Interviewer: The target is the bacterial addiction module toxin RelE: MSWAISWEKRALKELAKLDRQHRTRVVEAVEGLAKDPFQGTAIEGQWEGLRRLRVGSYRVIYALDRGQLLVLVLRVGHRREVYR

The starting nanobody, numbered sequentially along its chain, is: QVQLVETGGGLVQPGGSLRLSCTASGFTFKFYPMNWVRQAPGKGLEWLSRILAKTGKPKYADSVKGRFTISRDNAKNTLYLQMNSLQPDDTAVYFCAREAPGSSGGIDGLDSWGQGTQVTVSS

Predicted structure:
């Protein structure tokens, strides 16, 4: 069963700041979530319920809406910066 | 487009109560911790309270703990602040703000703000 991918406005802005090579890698990794939305790791603490996908030195923070079979991409950034 | 709209401000006597509301649109509200921040005349921003998305667990600044209660209704995309025992020092513009996912918290972690609602406590 394939999930839909949606990007929140902030995530699109953050994606656009990446150079083309890293942007392509991130987009390809996110598209893989349509078939396996659980491949990222669960986030603990105040962001419990969200998931994190590692793409080299970059991180994608996303949520799952299981009722709509939707992957919602919330953040994209370098591991040193996405949590600031 | 992310929008946060505060309502419920006004003039109240010392010791009185007000309930502020913040209606959210343009994002999936249930996934975001939400915050209240205020700015008194001529002062900087003061963080007041945060409520977590999933658990609904609140946290409060010492200046309002015991008097203010944050809550949310995810079905209505609405954040609330119940303010009791108001004093003149509570006079300020009150802002609703959305927390950026993955941020370390605090005012710097707030990525979207409402226009604010004025609360004036005066006899």
């Amino acid at each position: 069963m394939s999930w839909a991918i949606s990007w929140e406005k902030r995530a699109l802005k953050e994606l656009a700041k990446l150079d083309r090579q890293h942007r392509t890698r991130v987009v390809e990794a996110v598209e893989g979530l349509a078939k396996d939305p659980f491949q990222g790791t669960a986030i603990e603490g105040q962001w419990e319920g969200l998931r994190r996908l590692r793409v080299g030195s970059y991180r994608v923070i996303y949520a799952l809406d299981r009722g709509q079979l939707l992957v919602l991409v919330l953040r994209v950034g370098h591991r040193r910066e996405v949590y600031r | 487009q992310v929008q946060l709209v505060e309502t419920g401000g006004g003039l109240v006597q010392p010791g009185g109560s007000l309930r502020l509301s913040c209606t959210a649109s343009g994002f999936t509200f249930k996934f975001y911790p939400m915050n209240w921040v205020r700015q008194a005349p001529g002062k900087g921003l003061e963080w007041l309270s945060r409520i977590l998305a999933k658990t609904g667990k609140p946290k409060y600044a010492d200046s309002v703990k015991g008097r203010f209660t944050i809550s949310r209704d995810n079905a209505k995309n609405t954040l609330y602040l119940q303010m009791n025992s108001l004093q003149p020092d509570d006079t300020a513009v009150y802002f609703c703000a959305r927390e950026a996912p993955g941020s370390s918290g605090g005012i710097d972690g707030l990525d979207s703000w409402g226009q604010g609602t004025q609360v004036t406590v005066s006899s």

Designer: All the structures and outcomes here are model predictions, untested by experiment.

Interviewer: What happens with T to I at position 28, in the binder's CDR1?

Designer: T28 rests against target L72, and its backbone hydrogen-bonds to target E8. The substitution is predicted to be damaging, so the starting design remains the current lead. No reliable binding pose emerges, though the larger branched side chain may be hard to accommodate.

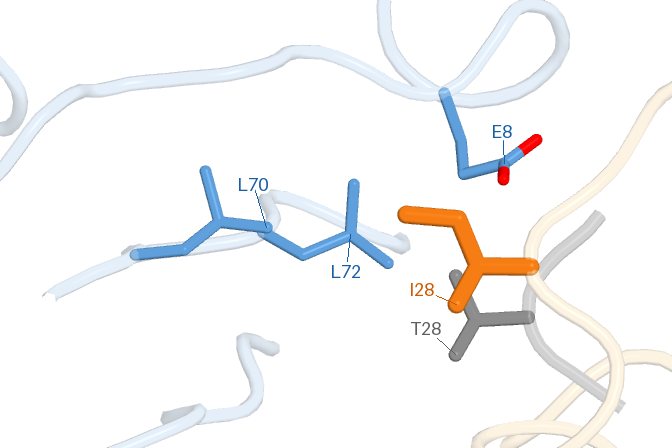
T to I at position 28, with the old side chain in gray, the new one in orange and target E8, L70 and L72 in blue. In every panel, a dashed line is a polar contact in that particular model; the discussion ignores those that don't recur across predictions.

Interviewer: And T to A at position 28?

Designer: This replaces the same threonine beside target E8 and L72. It is predicted to be advantageous and becomes the current lead. A28 keeps the backbone bond to E8 while giving up the L72 contact, which suggests that a small side chain matters more here than that packing.

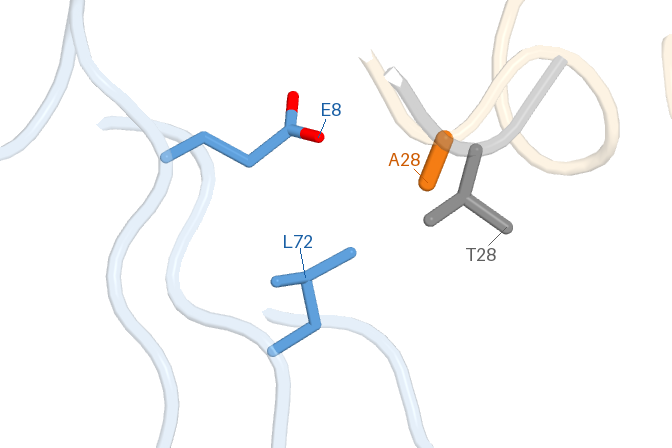
T to A at position 28, with target E8 and L72.

Interviewer: With A28 in place, how does P to D at position 101 fare?

Designer: This CDR3 proline lies against target W47, L74 and R75, with a backbone hydrogen bond to R75. The candidate is predicted to be severely damaging and yields no dependable pose. A likely reason is that aspartate brings charge to a largely nonpolar patch while removing the ring's rigidity.

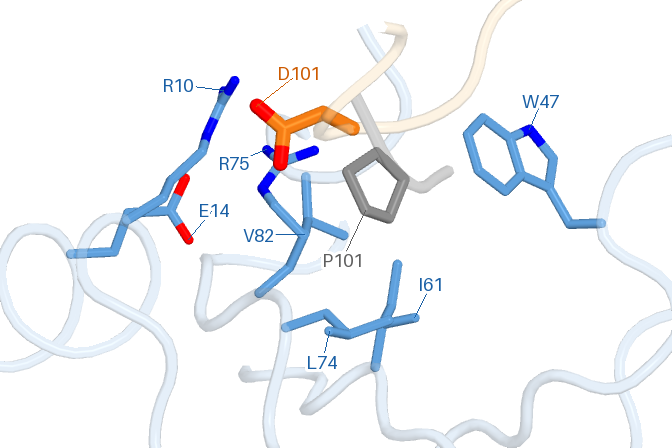
P to D at position 101, overlaid on the earlier design's pose, with target R10, E14, W47, I61, L74, R75 and V82.

Interviewer: What about S to A at position 103, in the same loop?

Designer: In the current lead, S103 makes backbone hydrogen bonds to target Q46 and W47. Alanine is predicted to be damaging, so serine stays. Those bonds survive, so the contacts don't explain the decline.

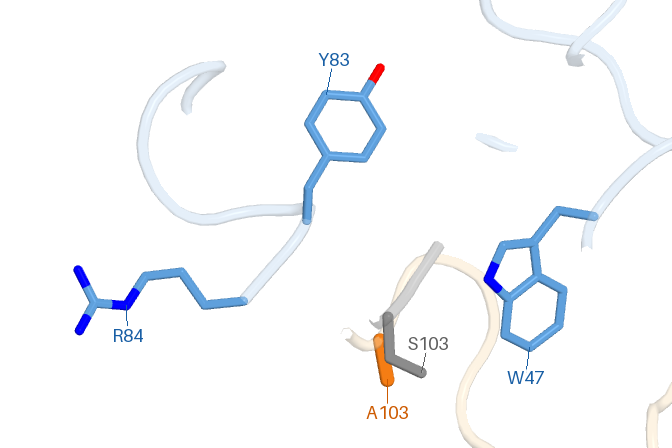
S to A at position 103, with target W47, Y83 and R84.

Interviewer: In CDR1, what does Y to P at position 32 do?

Designer: Y32 hydrogen-bonds to target E8 and sits against both E8 and L74. Proline is predicted to be highly damaging, and the binder can no longer be placed with confidence. It offers neither the aromatic ring nor the hydroxyl, and it may also distort the loop.

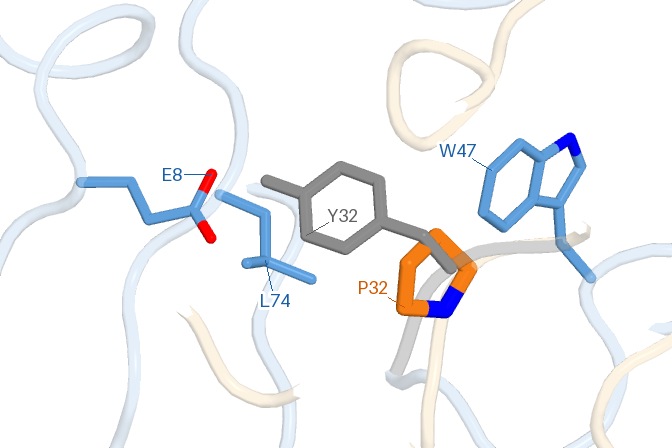
Y to P at position 32, with target E8, W47 and L74.

Interviewer: And G to P at position 105, in CDR3?

Designer: G105 only grazes target Q46. This substitution is predicted to be strongly advantageous, and it joins A28 in the current lead. P105 has no consistent target contact in this candidate, but its neighbors rearrange. Binder P101 gains packing against target L50 and I61, while binder S103 trades its backbone bonds to target Q46 and W47 for a hydrogen bond to R75. Proline restricts the backbone far more than glycine, so it probably helps by shaping the loop.

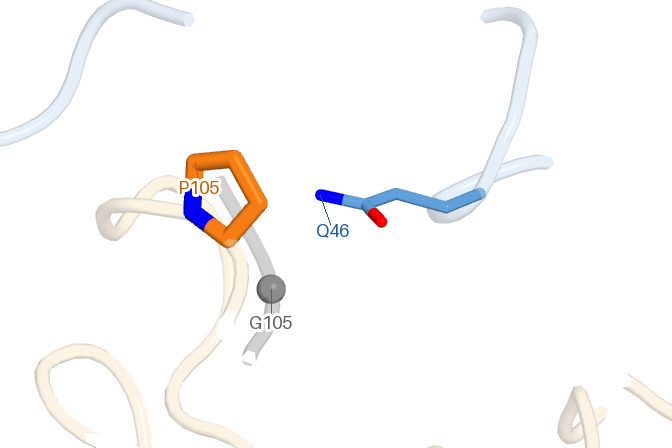
G to P at position 105, with target Q46.

Interviewer: What comes of R to Q at position 98?

Designer: R98, at the base of CDR3, just brushes target R10. Glutamine is predicted to be tolerated, with essentially no change, so the current lead keeps arginine. Q98 touches R10 just as lightly. Binder F31, Y32 and P101 gain packing against target L50, W47 and R10 respectively, and lose it against D65, L74 and L50. Those shifts may roughly cancel.

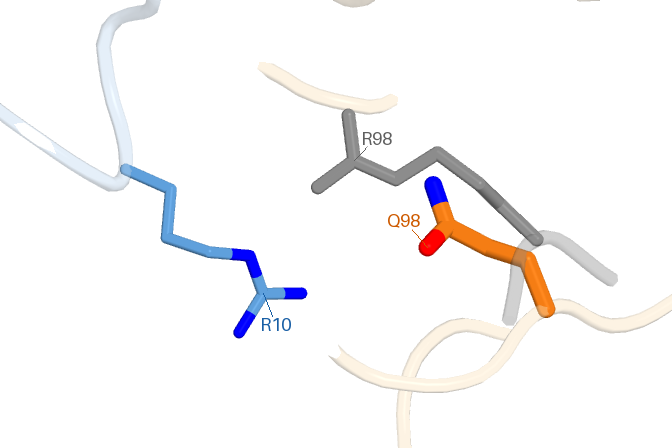
R to Q at position 98, with target R10.

Interviewer: How about S to I at position 103?

Designer: The serine now hydrogen-bonds to target R75. Replacing it with isoleucine is predicted to be very damaging. I103 leans on target R75 and R84, and binder P105 reaches target Q46, but the hydrogen bond is gone. Together with the alanine result, this suggests that the position favors a small polar side chain.

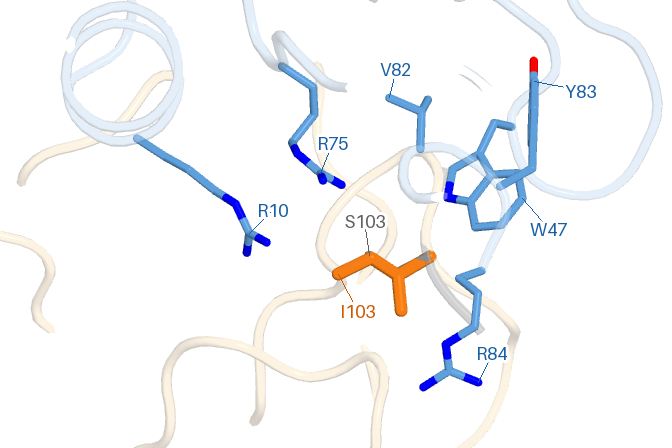
S to I at position 103, with target R10, W47, R75, V82, Y83 and R84.

Interviewer: Turning to CDR2, what is the effect of K to R at position 54?

Designer: K54 lies against target E48. Arginine is predicted to be severely damaging. It keeps the positive charge but makes only glancing contact with target E48 and G49. Its broad, flat guanidinium group may not fit where lysine's slimmer tip does.

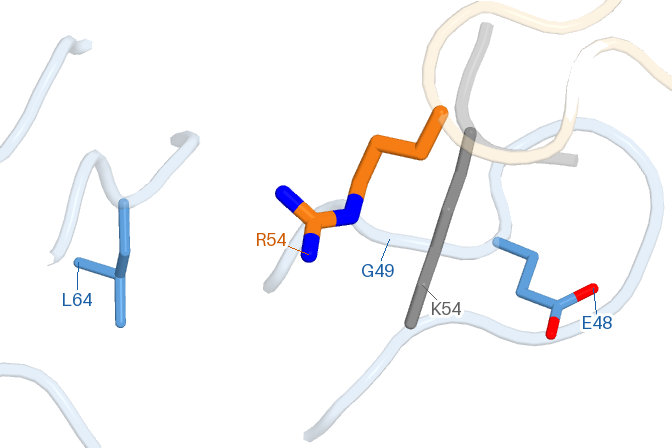
K to R at position 54, with target E48, G49 and L64.

Interviewer: What about G to L at position 102?

Designer: This CDR3 glycine lightly touches target W47, I61, R75 and the stretch from E81 to R84. The prediction is that leucine is highly damaging. L102 presses against target I43, W47, I61 and Y83 and forms a backbone-to-backbone hydrogen bond with Y83. However, binder P101 loses target I61, and binder S103 loses its bond to target R75. The added bulk seems to win its own contacts by displacing the surrounding loop.

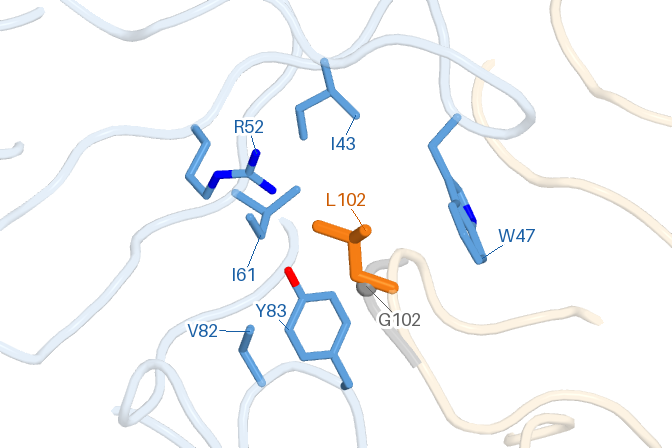
G to L at position 102, with target I43, W47, R52, I61, V82 and Y83.

Interviewer: And D to N at position 111?

Designer: D111, late in CDR3, sits against target R10 and forms a salt bridge with it. Asparagine is predicted to be strongly damaging, leaving no trustworthy pose. The two side chains are similar in size and shape, so the missing negative charge is the likely cause.

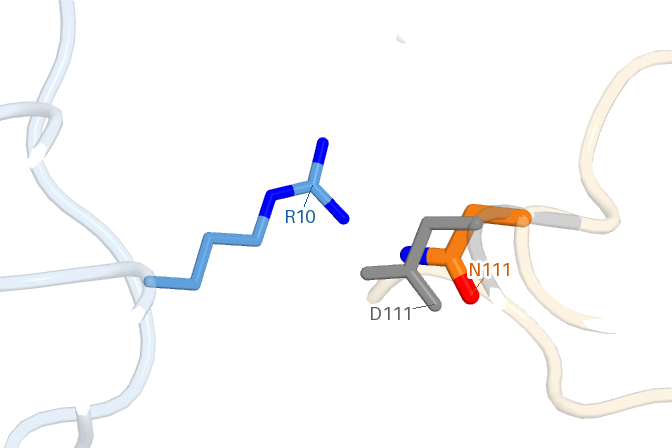
D to N at position 111, with target R10.

Interviewer: How does the candidate with K to F at position 54 do?

Designer: It replaces the lysine that rests on target E48, and is predicted to be very damaging. There is no reliable pose to inspect, but a nonpolar ring is a poor partner for a carboxylate. Since arginine also fares badly, the position seems to need lysine's shape as well as its charge.

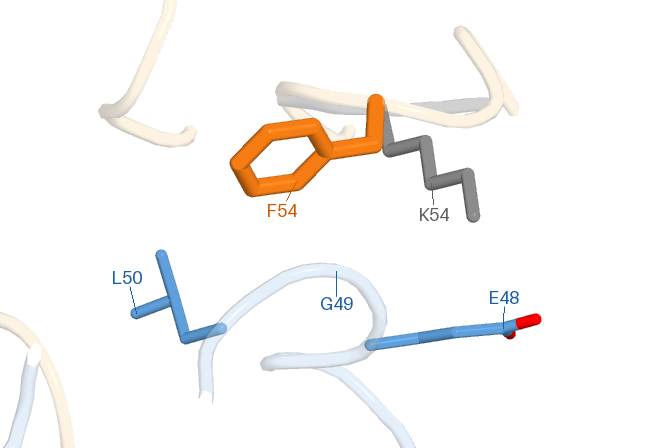
K to F at position 54, with target E48, G49 and L50.

Interviewer: What happens with P to I at position 33?

Designer: P33, in CDR1, contacts target W47. Isoleucine is predicted to be highly advantageous, so the current lead now carries A28, I33 and P105. I33 covers target Q46 as well as W47. Binder F31 gains packing against target L50, binder R50 hydrogen-bonds to target Q46, and binder K54 forms a salt bridge with target E48. In exchange, binder P101 loses target L50 and I61, and binder S103 loses its bond to target R75. A larger hydrophobic side chain on a freer backbone may let CDR1 and CDR2 settle more closely.

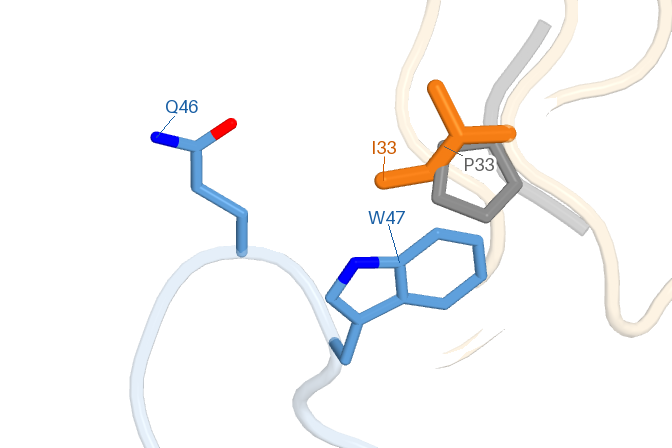
P to I at position 33, with target Q46 and W47.

Interviewer: What does F to V at position 27 do?

Designer: F27, also in CDR1, has only marginal contact with target E8. Valine is predicted to be damaging and makes no lasting target contact. E8 gains a salt bridge with binder R98, but loses its bond to the backbone of binder A28 and its packing with binder Y32. The phenylalanine may therefore support the loop shape that positions those neighbors.

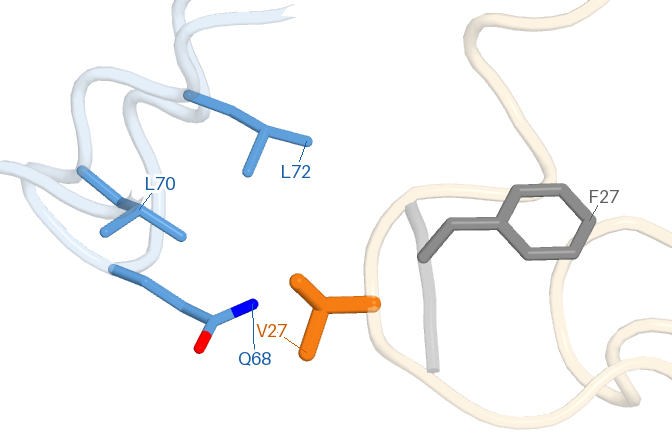
F to V at position 27, with the old binder overlaid on the new pose, and target Q68, L70 and L72.

Interviewer: And P to T at position 101?

Designer: The proline sits against target W47, L74 and R75, its backbone bonded to R75. Threonine is predicted to be severely damaging. It keeps all of that and adds target I61, but binder K54 loses its salt bridge to target E48, and binder D111 no longer packs against target R10. With aspartate also faring poorly, the ring's rigidity may be what keeps the wider interface aligned.

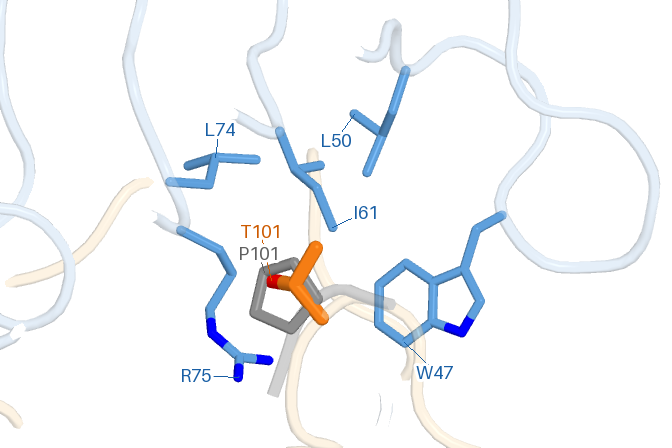
P to T at position 101, with target W47, L50, I61, L74 and R75.

Interviewer: How about A to L at position 28?

Designer: A28 holds target E8 through a backbone hydrogen bond. This candidate is predicted to be strongly damaging. Leucine reaches target L72 but loses that bond. Binder F31 comes off L72, and binder Y32 loses both its bond and its packing with E8, which pairs with binder R98 instead. Alanine outranks threonine, isoleucine and leucine here, so bulk probably crowds CDR1 out of place.

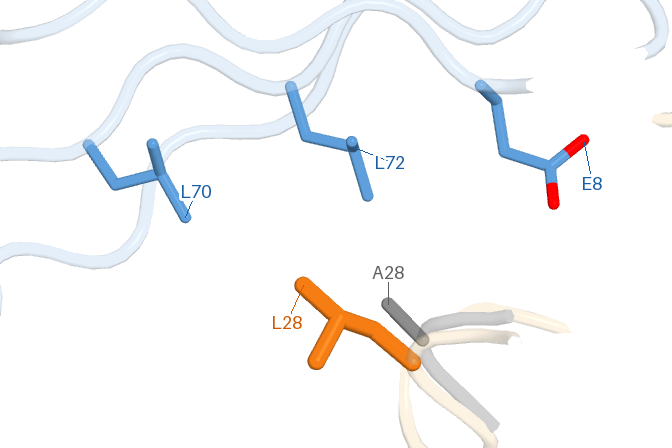
A to L at position 28, with target E8, L70 and L72.

Interviewer: What is the effect of L to N at position 52?

Designer: L52, in CDR2, leans on target Q46. Asparagine is predicted to be tolerated, about level with the current lead, which keeps leucine. N52 hydrogen-bonds to the backbone of Q46, so a polar contact apparently compensates for the lost packing.

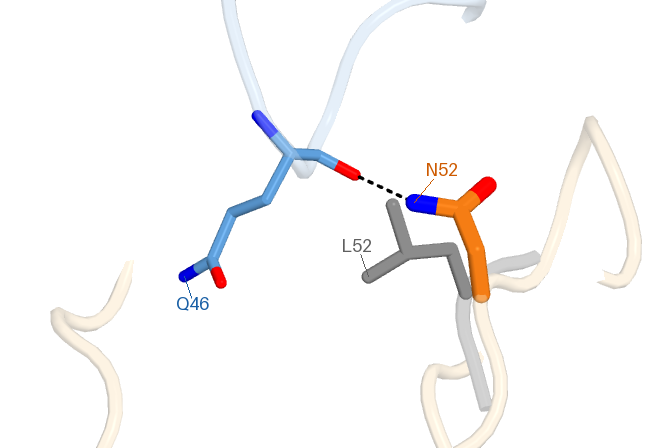
L to N at position 52, with target Q46.

Interviewer: What about R to Q at position 98, now that I33 is present?

Designer: R98 still only skims target R10. In this setting the substitution is predicted to be damaging, so arginine stays. Q98 has no persistent target contact, and so small a loss hardly explains the result. The same substitution is neutral alongside binder P33, so its effect appears to depend on the rest of the design.

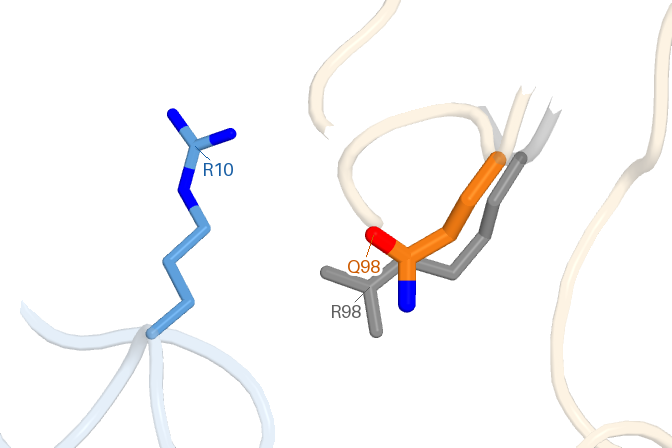
R to Q at position 98, with target R10.

Interviewer: Which design ranks highest overall?

Designer: The one combining T to A at position 28, P to I at position 33 and G to P at position 105. It ranks far above the start and has a confidently predicted interface. Its sequence is: QVQLVETGGGLVQPGGSLRLSCTASGFAFKFYIMNWVRQAPGKGLEWLSRILAKTGKPKYADSVKGRFTISRDNAKNTLYLQMNSLQPDDTAVYFCAREAPGSSPGIDGLDSWGQGTQVTVSS

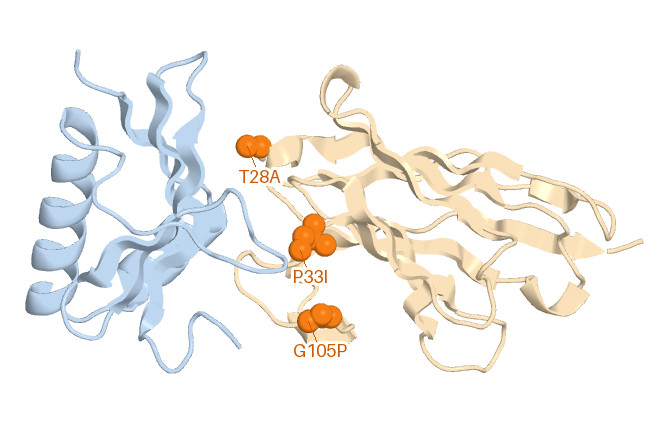
The whole final complex, with the target in pale blue, the binder in pale orange and the side chains that differ from the start as orange spheres.

Interviewer: So what does this target want from a binder?

Designer: The predictions favor a hydrophobic center. Binder I33 and P101 meet target W47, binder Y32 and P101 meet target L74, and binder F31 covers target L50, A63 and L72. Around that center they favor matched charges, pairing binder D111 with target R10, binder K54 with target E48, and binder K30, which no candidate varies, with target D65. Hydrogen bonds link binder Y32 and the A28 backbone to target E8, and binder R50 to target Q46.

Within the binder's loops, they favor small residues at 28 and 102, serine at 103, prolines at 101 and 105, and keeping F27 and R98. Position 52 accepts either leucine or asparagine. They argue against adding bulk at 28, 102 or 103, putting proline at 32, neutralizing D111, or replacing K54, even with arginine. Above all, they disfavor a side chain that gains contacts for itself while unsettling the polar pairings with target E8, R10 and E48.